# Side-chain swaps in an antibody Fv against a Bacillaceae helix-turn-helix transcriptional regulator

Target, the helix-turn-helix regulator (possibly a single domain of it): MIIKAKLNEFTSTRIKKGFSQRGLGRAANLSGALINQIESNDRNPSPESAKKICDVLQVNFDDIFFTESVCKSEQEKQII

Starting Fv, numbered sequentially along each chain: VH: QVHLVQSGAEVKKPGASVKVSCKASGYTFTNRNMHWVRQAPGQRLEWMGWIYPGEDVARYSQKFQDRVTITRDTSASTAYMELSSLRSEDTAVYYCALFIRPGSGYDRDIWGQGTMVTVSS VL: DIVMTQSPDSLAVSLGERATINCKSSQNLLDDDSGENYLAWYQQKPGQPPKLLFYWASNRASGVPDRFSGSGSGTDFTLTISSLQAEDVAVYYCHQLYIRPYTFGGGTKVEIK

Computed backbone of the complex, before any changes:
Amino acid sequence: MIIKAKLNEFTSTRIKKGFSQRGLGRAANLSGALINQIESNDRNPSPESAKKICDVLQVNFDDIFFTESVCKSEQEKQII
Amino acid sequence: QVHLVQSGAEVKKPGASVKVSCKASGYTFTNRNMHWVRQAPGQRLEWMGWIYPGEDVARYSQKFQDRVTITRDTSASTAYMELSSLRSEDTAVYYCALFIRPGSGYDRDIWGQGTMVTVSS
Amino acid sequence: DIVMTQSPDSLAVSLGERATINCKSSQNLLDDDSGENYLAWYQQKPGQPPKLLFYWASNRASGVPDRFSGSGSGTDFTLTISSLQAEDVAVYYCHQLYIRPYTFGGGTKVEIK
Repeated sequence: MIIKAKLNEFTSTRIKKGFSQRGLGRAANLSGALINQIESNDRNPSPESAKKICDVLQVNFDDIFFTESVCKSEQEKQII
Repeated sequence: QVHLVQSGAEVKKPGASVKVSCKASGYTFTNRNMHWVRQAPGQRLEWMGWIYPGEDVARYSQKFQDRVTITRDTSASTAYMELSSLRSEDTAVYYCALFIRPGSGYDRDIWGQGTMVTVSS
Repeated sequence: DIVMTQSPDSLAVSLGERATINCKSSQNLLDDDSGENYLAWYQQKPGQPPKLLFYWASNRASGVPDRFSGSGSGTDFTLTISSLQAEDVAVYYCHQLYIRPYTFGGGTKVEIK
């Protein structure tokens, strides 16, 4: 099971709560680069990181994140 | 068996627009960012932007923000990059690509074959 | 934007000799949370798309010969070809995948002396 951000909801919530990516990172004791990567669909945050973000933003997990079952994809076996 | 197949070469006049397609197969199209990168003759590769087809979210390099639009058709597993107000410096090969991101479900680095766009007066 | 600077711009190496390519980033690419350096190396031959050689600085992509190696951390990275072969004539690029925009180095052209 992996955690993914709802990109539009995540970005909108961060901006409306008055955080830059760096500012949210500082407030959550996470790097600004992690926040950038989450908002770029480049990073699946840990449960701990997702909780820290939700706590700082004062939102529920399902407001800005969702979970997805991980299936082993055929792409993992093929690098051309 | 992951493939990205791009539309054919284009010759355009300055001021026109070009729309390059990229048809994907062999993976779940909606789950991965698709990137667009160009390379002018003898120049470095230049990232233009990406689309996340699942949410129809596109982000662009600041350099191209005003002229580029990246879209997708999920029923056709196809992304499109449209560049408007073409100039001679836009002459380049345009690539679609999937970048590797181990541990995020992006387990392969795949590039389309490239689309040559020539802008000449 | 993270600026990626490669050196040299070109180099000529005799067959069987060592080729060394350097890449420097304007920002630290080592991510504290993942412990990974978000740098990739590509090989590009004329008329072809880039081909991935290494991801996260030192992880070899499938099918890349053992004579290639990637090393470095933080802001300084190296691609080495221990014994140059004729098929290694290409342009080599470093690429940062840390934050948008995902910038490339200027390239290093490797030729046979």

The site combined helical and loop surfaces of the target. In the starting model, the heavy chain met target Lys6, Leu7, Ser40, Asn41, Asp42 and Ile79, while the light chain reached target Ala33, Asn36, Gln37, Ser40, Asp42 and Arg43.

All structures and effects on binding came from computational prediction, not from measurement. Each round was built on and compared with the baseline, the best design up to that point.

## Round 1

Heavy-chain Asn33→Leu/Ile100→Gly was predicted to impair binding severely. Asn33, in CDR-H1, had hydrogen-bonded to target Asn41 and the backbone of target Ser40, which a leucine side chain cannot do. Ile100 had no stable target contact, but glycine may have loosened CDR-H3. The variant could not be placed reliably on the target, and neither swap could be blamed alone.

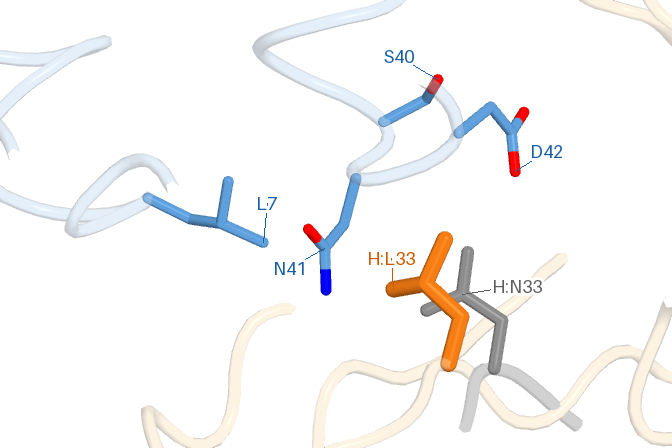
Heavy-chain Asn33→Leu, with the old side chain in gray, the new one in orange, and target Leu7, Ser40, Asn41 and Asp42 in blue. Each close-up shows one of several predicted models, with close polar atoms joined by dashes; some don't hold up in repeat predictions, and the text doesn't count them.

## Round 2

Light-chain Tyr102→Leu was predicted to boost binding greatly and became the baseline. This CDR-L3 position gave up its hydrogen bond to target Asp42, and leucine made no lasting contact. The Fv repositioned, however, gaining hydrogen bonds from heavy-chain Asn33 to the target Asn41 backbone, heavy-chain Tyr52 to target Lys4, and the light-chain Arg100 backbone to target Asn36. Although Arg100 lost a bond to target Ser40, the smaller side chain may have allowed a better overall fit.

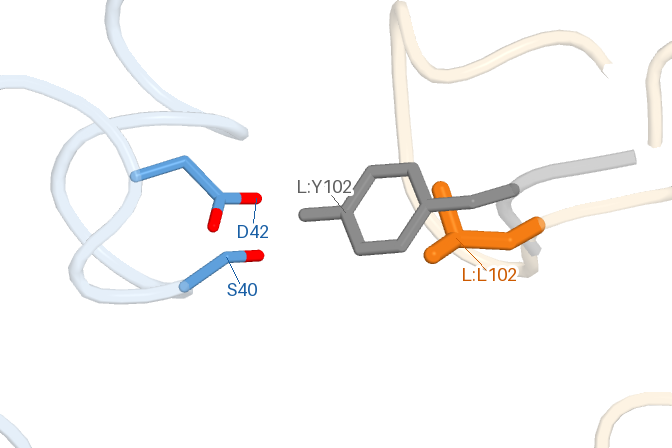
Light-chain Tyr102→Leu beside target Ser40 and Asp42.

## Round 3

Heavy-chain Glu55→Gln with light-chain Tyr38→Pro was predicted to be beneficial, and both swaps were kept. Glu55, in CDR-H2, had lain near the like charge of target Glu9. Neutral glutamine preserved the packing and backbone hydrogen bond at target Leu7 and also bonded to the target Ala5 backbone. In CDR-L1, proline dropped the tyrosine's faint contacts with target Gln37 and Arg43. Glutamine offered the likelier explanation, but was not tested alone.

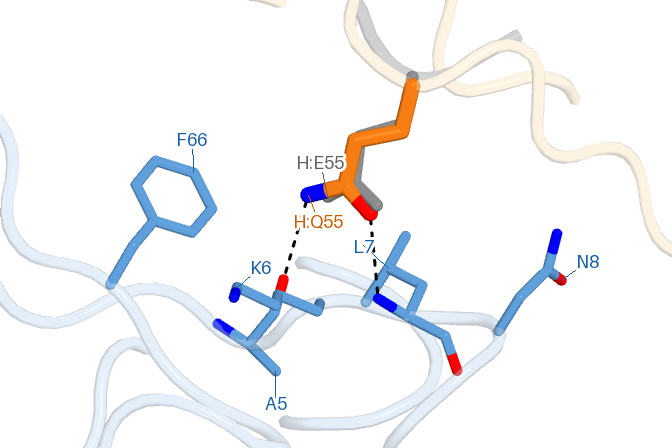
Heavy-chain Glu55→Gln among target Ala5, Lys6, Leu7, Asn8 and Phe66.

## Round 4

For heavy-chain Tyr52→Arg, the predicted effect was strongly deleterious. The CDR-H2 tyrosine had rested against target Lys4, Leu7 and Asn41, whereas the arginine variant gave no dependable complex. A flexible cation probably suited this spot, between a leucine and a lysine, less well than an aromatic ring.

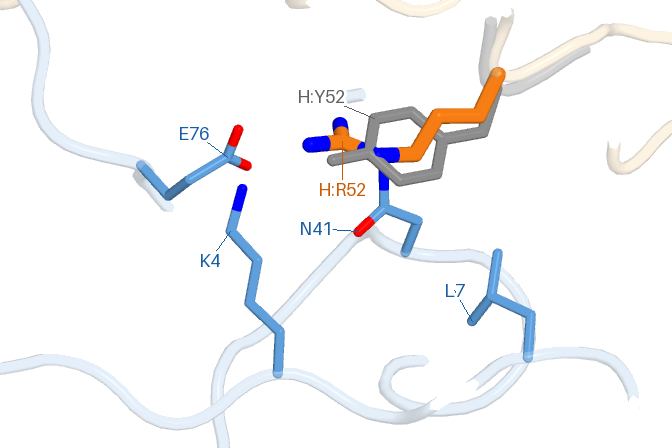
Heavy-chain Tyr52→Arg with target Lys4, Leu7, Asn41 and Glu76.

## Round 5

Heavy-chain Arg101→His with light-chain Arg100→Leu was predicted to diminish binding. In CDR-H3, histidine replaced glancing contacts with packing and a backbone hydrogen bond at target Asp42. In CDR-L3, leucine retained the backbone bond to target Asn36 and still touched target Ser40, but forfeited arginine's hydrogen bonds to Ser40 and salt bridge to Asp42. These polar losses plausibly outweighed the gain.

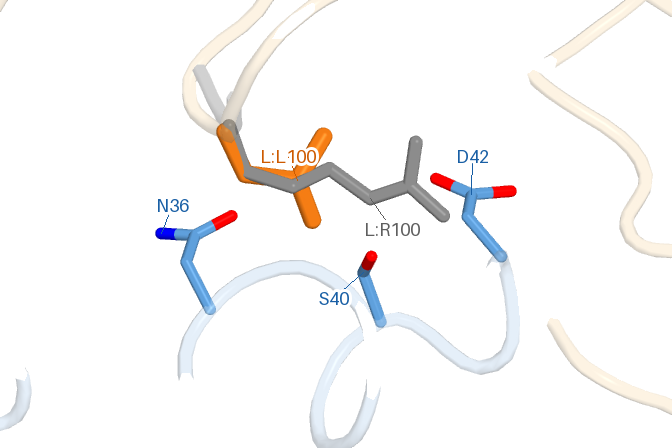
Light-chain Arg100→Leu facing target Asn36, Ser40 and Asp42.

## Round 6

Heavy-chain Tyr52→Trp with light-chain Asp31→Thr was predicted to impair binding. The larger ring extended its contacts to target Phe66, but heavy-chain Gln55 no longer leaned on target Leu7. In CDR-L1, threonine only grazed target Arg43, where aspartate had formed a salt bridge. Crowding, the missing charge pair or both could have been responsible.

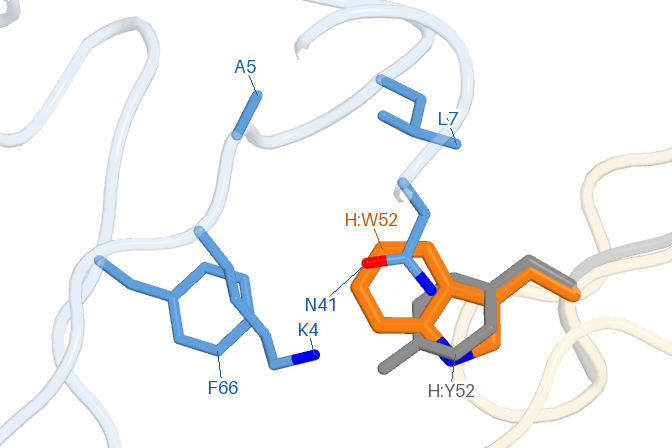
Heavy-chain Tyr52→Trp near target Lys4, Ala5, Leu7, Asn41 and Phe66.

## Round 7

Heavy-chain Gly105→Asn with light-chain Tyr98→Arg/Ile99→Ser was predicted to diminish binding sharply. Tyr98 and Ile99 of CDR-L3 had covered target Ala33, with Ile99 also against target Asn36 and the Tyr98 backbone bonded to target Gln37. Their polar replacements only skimmed this helix, suggesting that it needed hydrophobic cover. Heavy-chain position 105 made no stable contact with either residue in place.

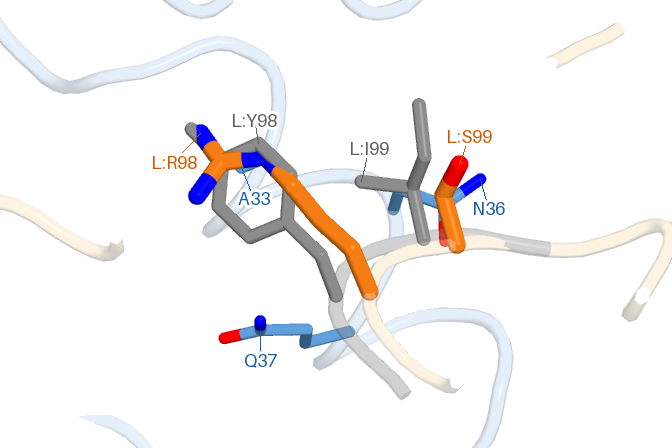
Light-chain Tyr98→Arg/Ile99→Ser alongside target Ala33, Asn36 and Gln37.

## Round 8

Heavy-chain Gln55→Met/Gly105→Asp was predicted to be deleterious. Methionine lay against target Leu7 and Phe66 but lost the hydrogen bonds to the target Ala5 and Leu7 backbone. Asp105 gained a salt bridge to target Lys77, and heavy-chain Tyr106 met target Glu76. These additions apparently did not compensate for removing an amide suited to exposed backbone.

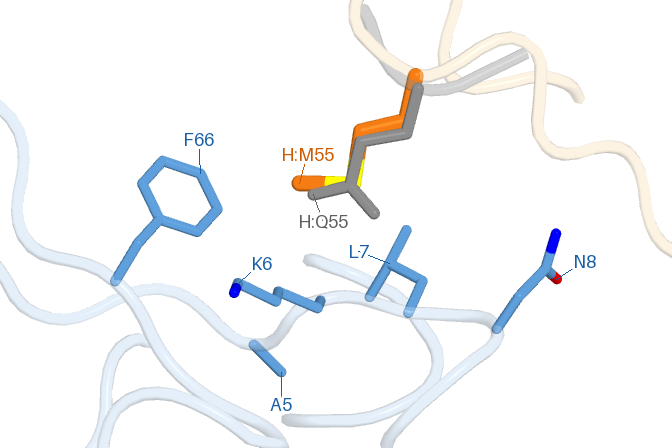
Heavy-chain Gln55→Met with target Ala5, Lys6, Leu7, Asn8 and Phe66.

## Round 9

Heavy-chain Ser104→Asn was predicted to be neutral and was not adopted. Neither small polar side chain engaged the target consistently from this CDR-H3 position.

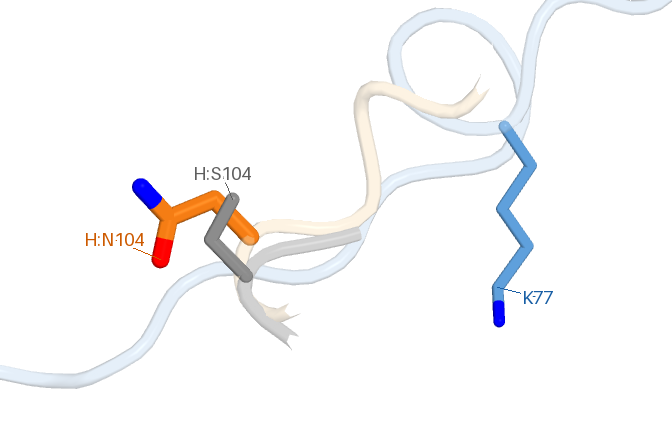
Heavy-chain Ser104→Asn with target Lys77.

## Round 10

With heavy-chain Asn33→Gly/Val57→Ile/Arg59→Tyr, predicted binding was heavily impaired. Asn33 had hydrogen-bonded to target Ser40, Asn41 and Asp42. In CDR-H2, Val57 had touched target Leu7, and Arg59 had bonded to target Asn8 and Thr11. No trustworthy complex emerged, as in the earlier replacement of Asn33, although the individual contributions were unresolved.

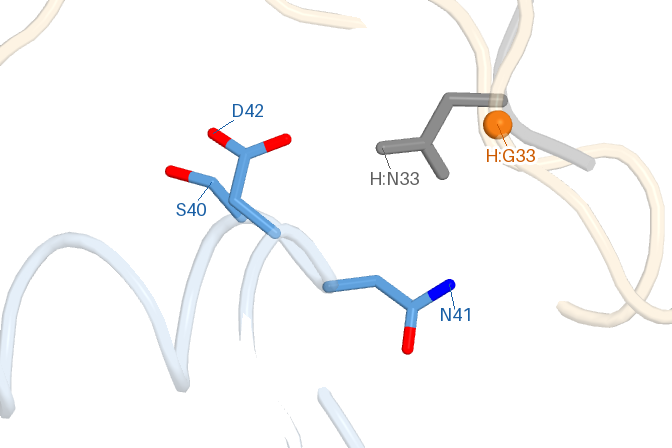
Heavy-chain Asn33→Gly opposite target Ser40, Asn41 and Asp42.

## Round 11

Light-chain Arg100→Glu was predicted to diminish binding. Glutamate still bonded to target Ser40 and, through its backbone, target Asn36, but the salt bridge with target Asp42 became a meeting of like charges. Heavy-chain Asn33 also lost its bond to Asp42. Together with the leucine variant, this suggested that Asp42 needed a complementary polar partner here.

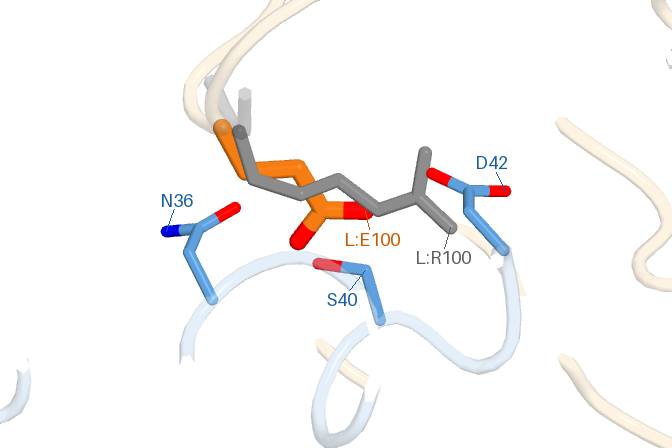
Light-chain Arg100→Glu beside target Asn36, Ser40 and Asp42.

## Round 12

Heavy-chain Thr28→Ile/Ser104→His left predicted binding about the same, and the baseline stood. Position 28, in CDR-H1, remained out of steady contact, while histidine merely brushed target Asn44.

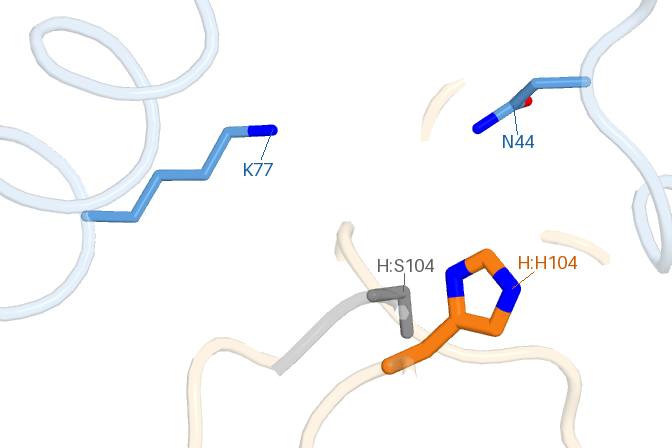
Heavy-chain Ser104→His near target Asn44 and Lys77.

## Round 13

Heavy-chain Tyr52→Asn was predicted to impair binding. Asparagine kept contact with target Leu7 but not Lys4. It hydrogen-bonded to target Asn41, as did heavy-chain Gln55, yet heavy-chain Asn33 lost its bonds to that residue and light-chain Arg100 released the target Ser40 backbone. Tyrosine's shape seemed to support the surrounding network better than any replacement tried.

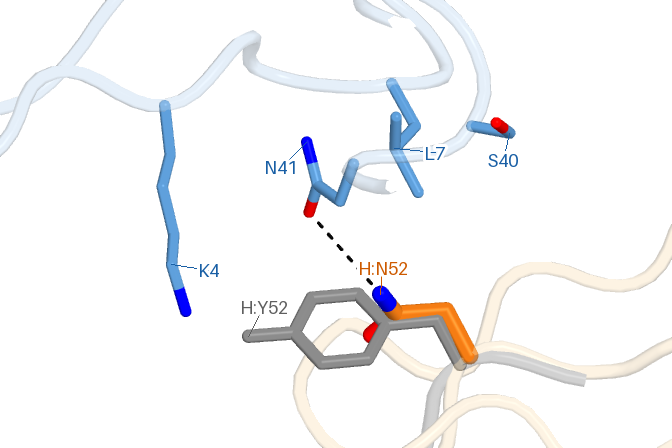
Heavy-chain Tyr52→Asn among target Lys4, Leu7, Ser40 and Asn41.

## Round 14

Heavy-chain Thr28→Ala was predicted to be neutral and was set aside. Neither side chain held a target contact, consistent with a position outside the working interface.

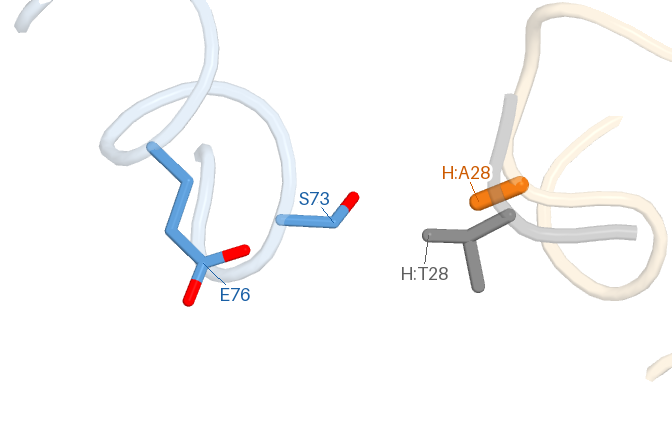
Heavy-chain Thr28→Ala with target Ser73 and Glu76.

## Round 15

Heavy-chain Gly105→Asn alone had no appreciable predicted effect and was not retained. Asparagine stayed clear of the target, although heavy-chain Pro102 settled against target Gln37 and Asp42. The result pointed to the light-chain swaps as the cause of the decline in round 7. The bond from heavy-chain Asn33 to the target Asn41 backbone vanished here, as in many poorer variants, so its loss alone was unlikely to explain them.

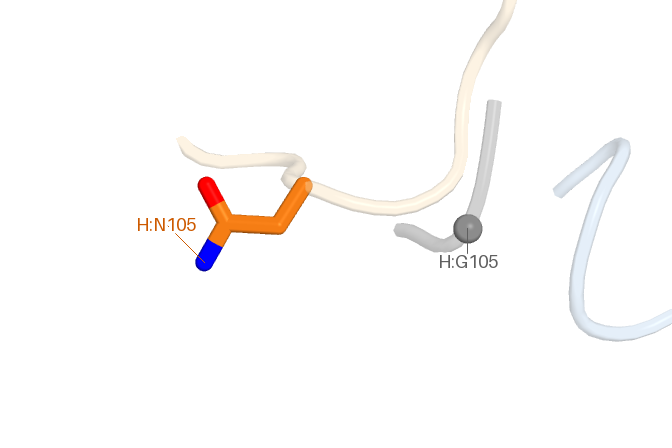
Heavy-chain Gly105→Asn, with the old binder overlaid on the new pose and no target residue near enough to draw.

## Round 16

Heavy-chain Arg59→Leu was predicted to be highly deleterious. Arginine's hydrogen bonds to target Asn8 and Thr11 gave way to a marginal contact with target Glu39, and light-chain Arg100 lost its bond to the target Ser40 backbone. This single swap suggested that a long hydrogen-bond donor anchored this edge of the site.

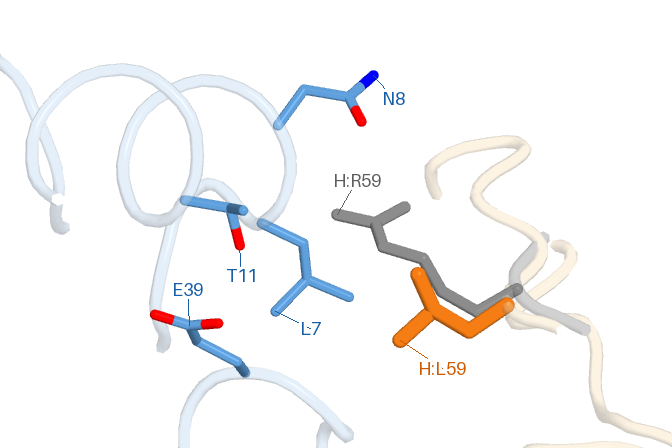
Heavy-chain Arg59→Leu with target Leu7, Asn8, Thr11 and Glu39.

## Round 17

Heavy-chain Thr28→Ser/Arg101→Tyr was predicted to diminish binding. Position 28 again made no stable contact. Arg101 had lightly touched target Asn41, Asp42 and Asn44, and tyrosine kept only a faint contact with Asp42. Losing a positive charge near that aspartate may have mattered, but such slight contacts did not clearly explain the result.

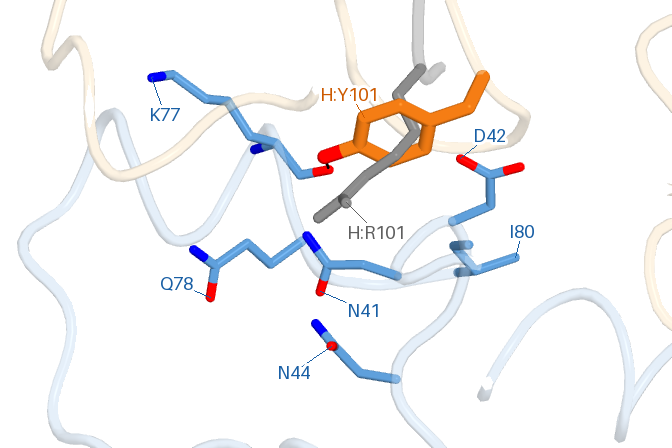
Heavy-chain Arg101→Tyr with target Asn41, Asp42, Asn44, Lys77, Gln78 and Ile80.

## Round 18

Heavy-chain Tyr106→Asp/Arg108→Ile with light-chain Arg100→His was predicted to improve binding and became the baseline. Histidine preserved the backbone bond to target Asn36 and hydrogen-bonded to target Ser40 and Asp42, so a salt bridge there appeared dispensable. In CDR-H3, position 106 remained out of contact, and position 108 lost its packing against target Ile80. The Fv shifted on the target, and the gain could not be assigned to any one swap.

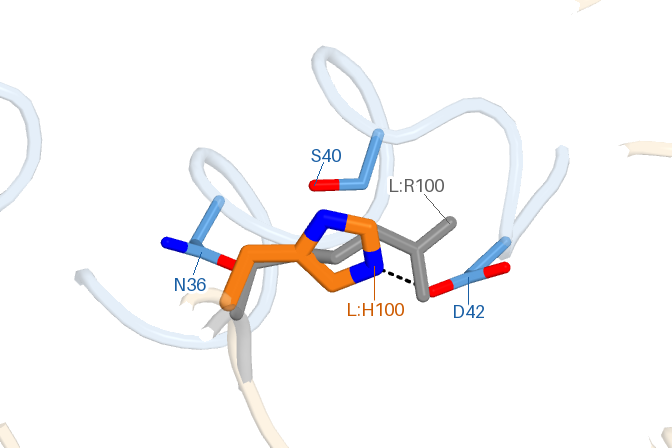
Light-chain Arg100→His facing target Asn36, Ser40 and Asp42.

## The resulting design

The best design carried heavy-chain Glu55→Gln/Tyr106→Asp/Arg108→Ile and light-chain Tyr38→Pro/Arg100→His/Tyr102→Leu. Its interface was modelled with confidence, and it was predicted to bind far better than the starting Fv.

Final sequence: VH: QVHLVQSGAEVKKPGASVKVSCKASGYTFTNRNMHWVRQAPGQRLEWMGWIYPGQDVARYSQKFQDRVTITRDTSASTAYMELSSLRSEDTAVYYCALFIRPGSGDDIDIWGQGTMVTVSS VL: DIVMTQSPDSLAVSLGERATINCKSSQNLLDDDSGENPLAWYQQKPGQPPKLLFYWASNRASGVPDRFSGSGSGTDFTLTISSLQAEDVAVYYCHQLYIHPLTFGGGTKVEIK

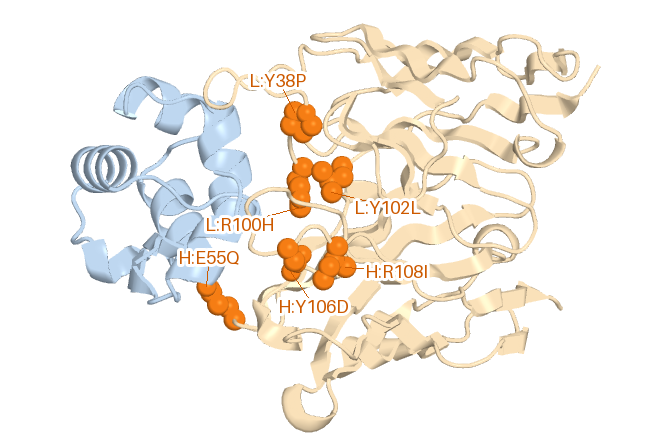
The whole final complex, with the target in pale blue, the binder in pale orange and the side chains that differ from the start as orange spheres.

## What the target wants from a binder

The predictions favored polar partners for target Ser40, Asn41 and Asp42: an amide at heavy-chain 33, a donor such as histidine or arginine at light-chain 100, and heavy-chain Arg101, which ended up salt-bridged to Asp42. Heavy-chain Trp50 lay against the same stretch. Around target Leu7, they favored heavy-chain Tyr52 and Val57 for packing, neutral Gln55 for bonding to the backbone, and Arg59 for reaching target Asn8 and Thr11. Light-chain Tyr98 and Ile99 covered target Ala33, while light-chain Asp31 and Asp33 paired with target Arg43.

The predictions disfavored acidic side chains close to target Asp42 or Glu9, nonpolar replacements for the hydrogen-bonding anchors, and polar replacements over target Ala33. The heavy-chain swaps to Ile or Ala at 28, Asn or His at 104, and Asn at 105 offered nothing. Overall fit seemed to matter more than added contacts, since the largest predicted gain came from leucine at light-chain 102, which gave up a direct hydrogen bond.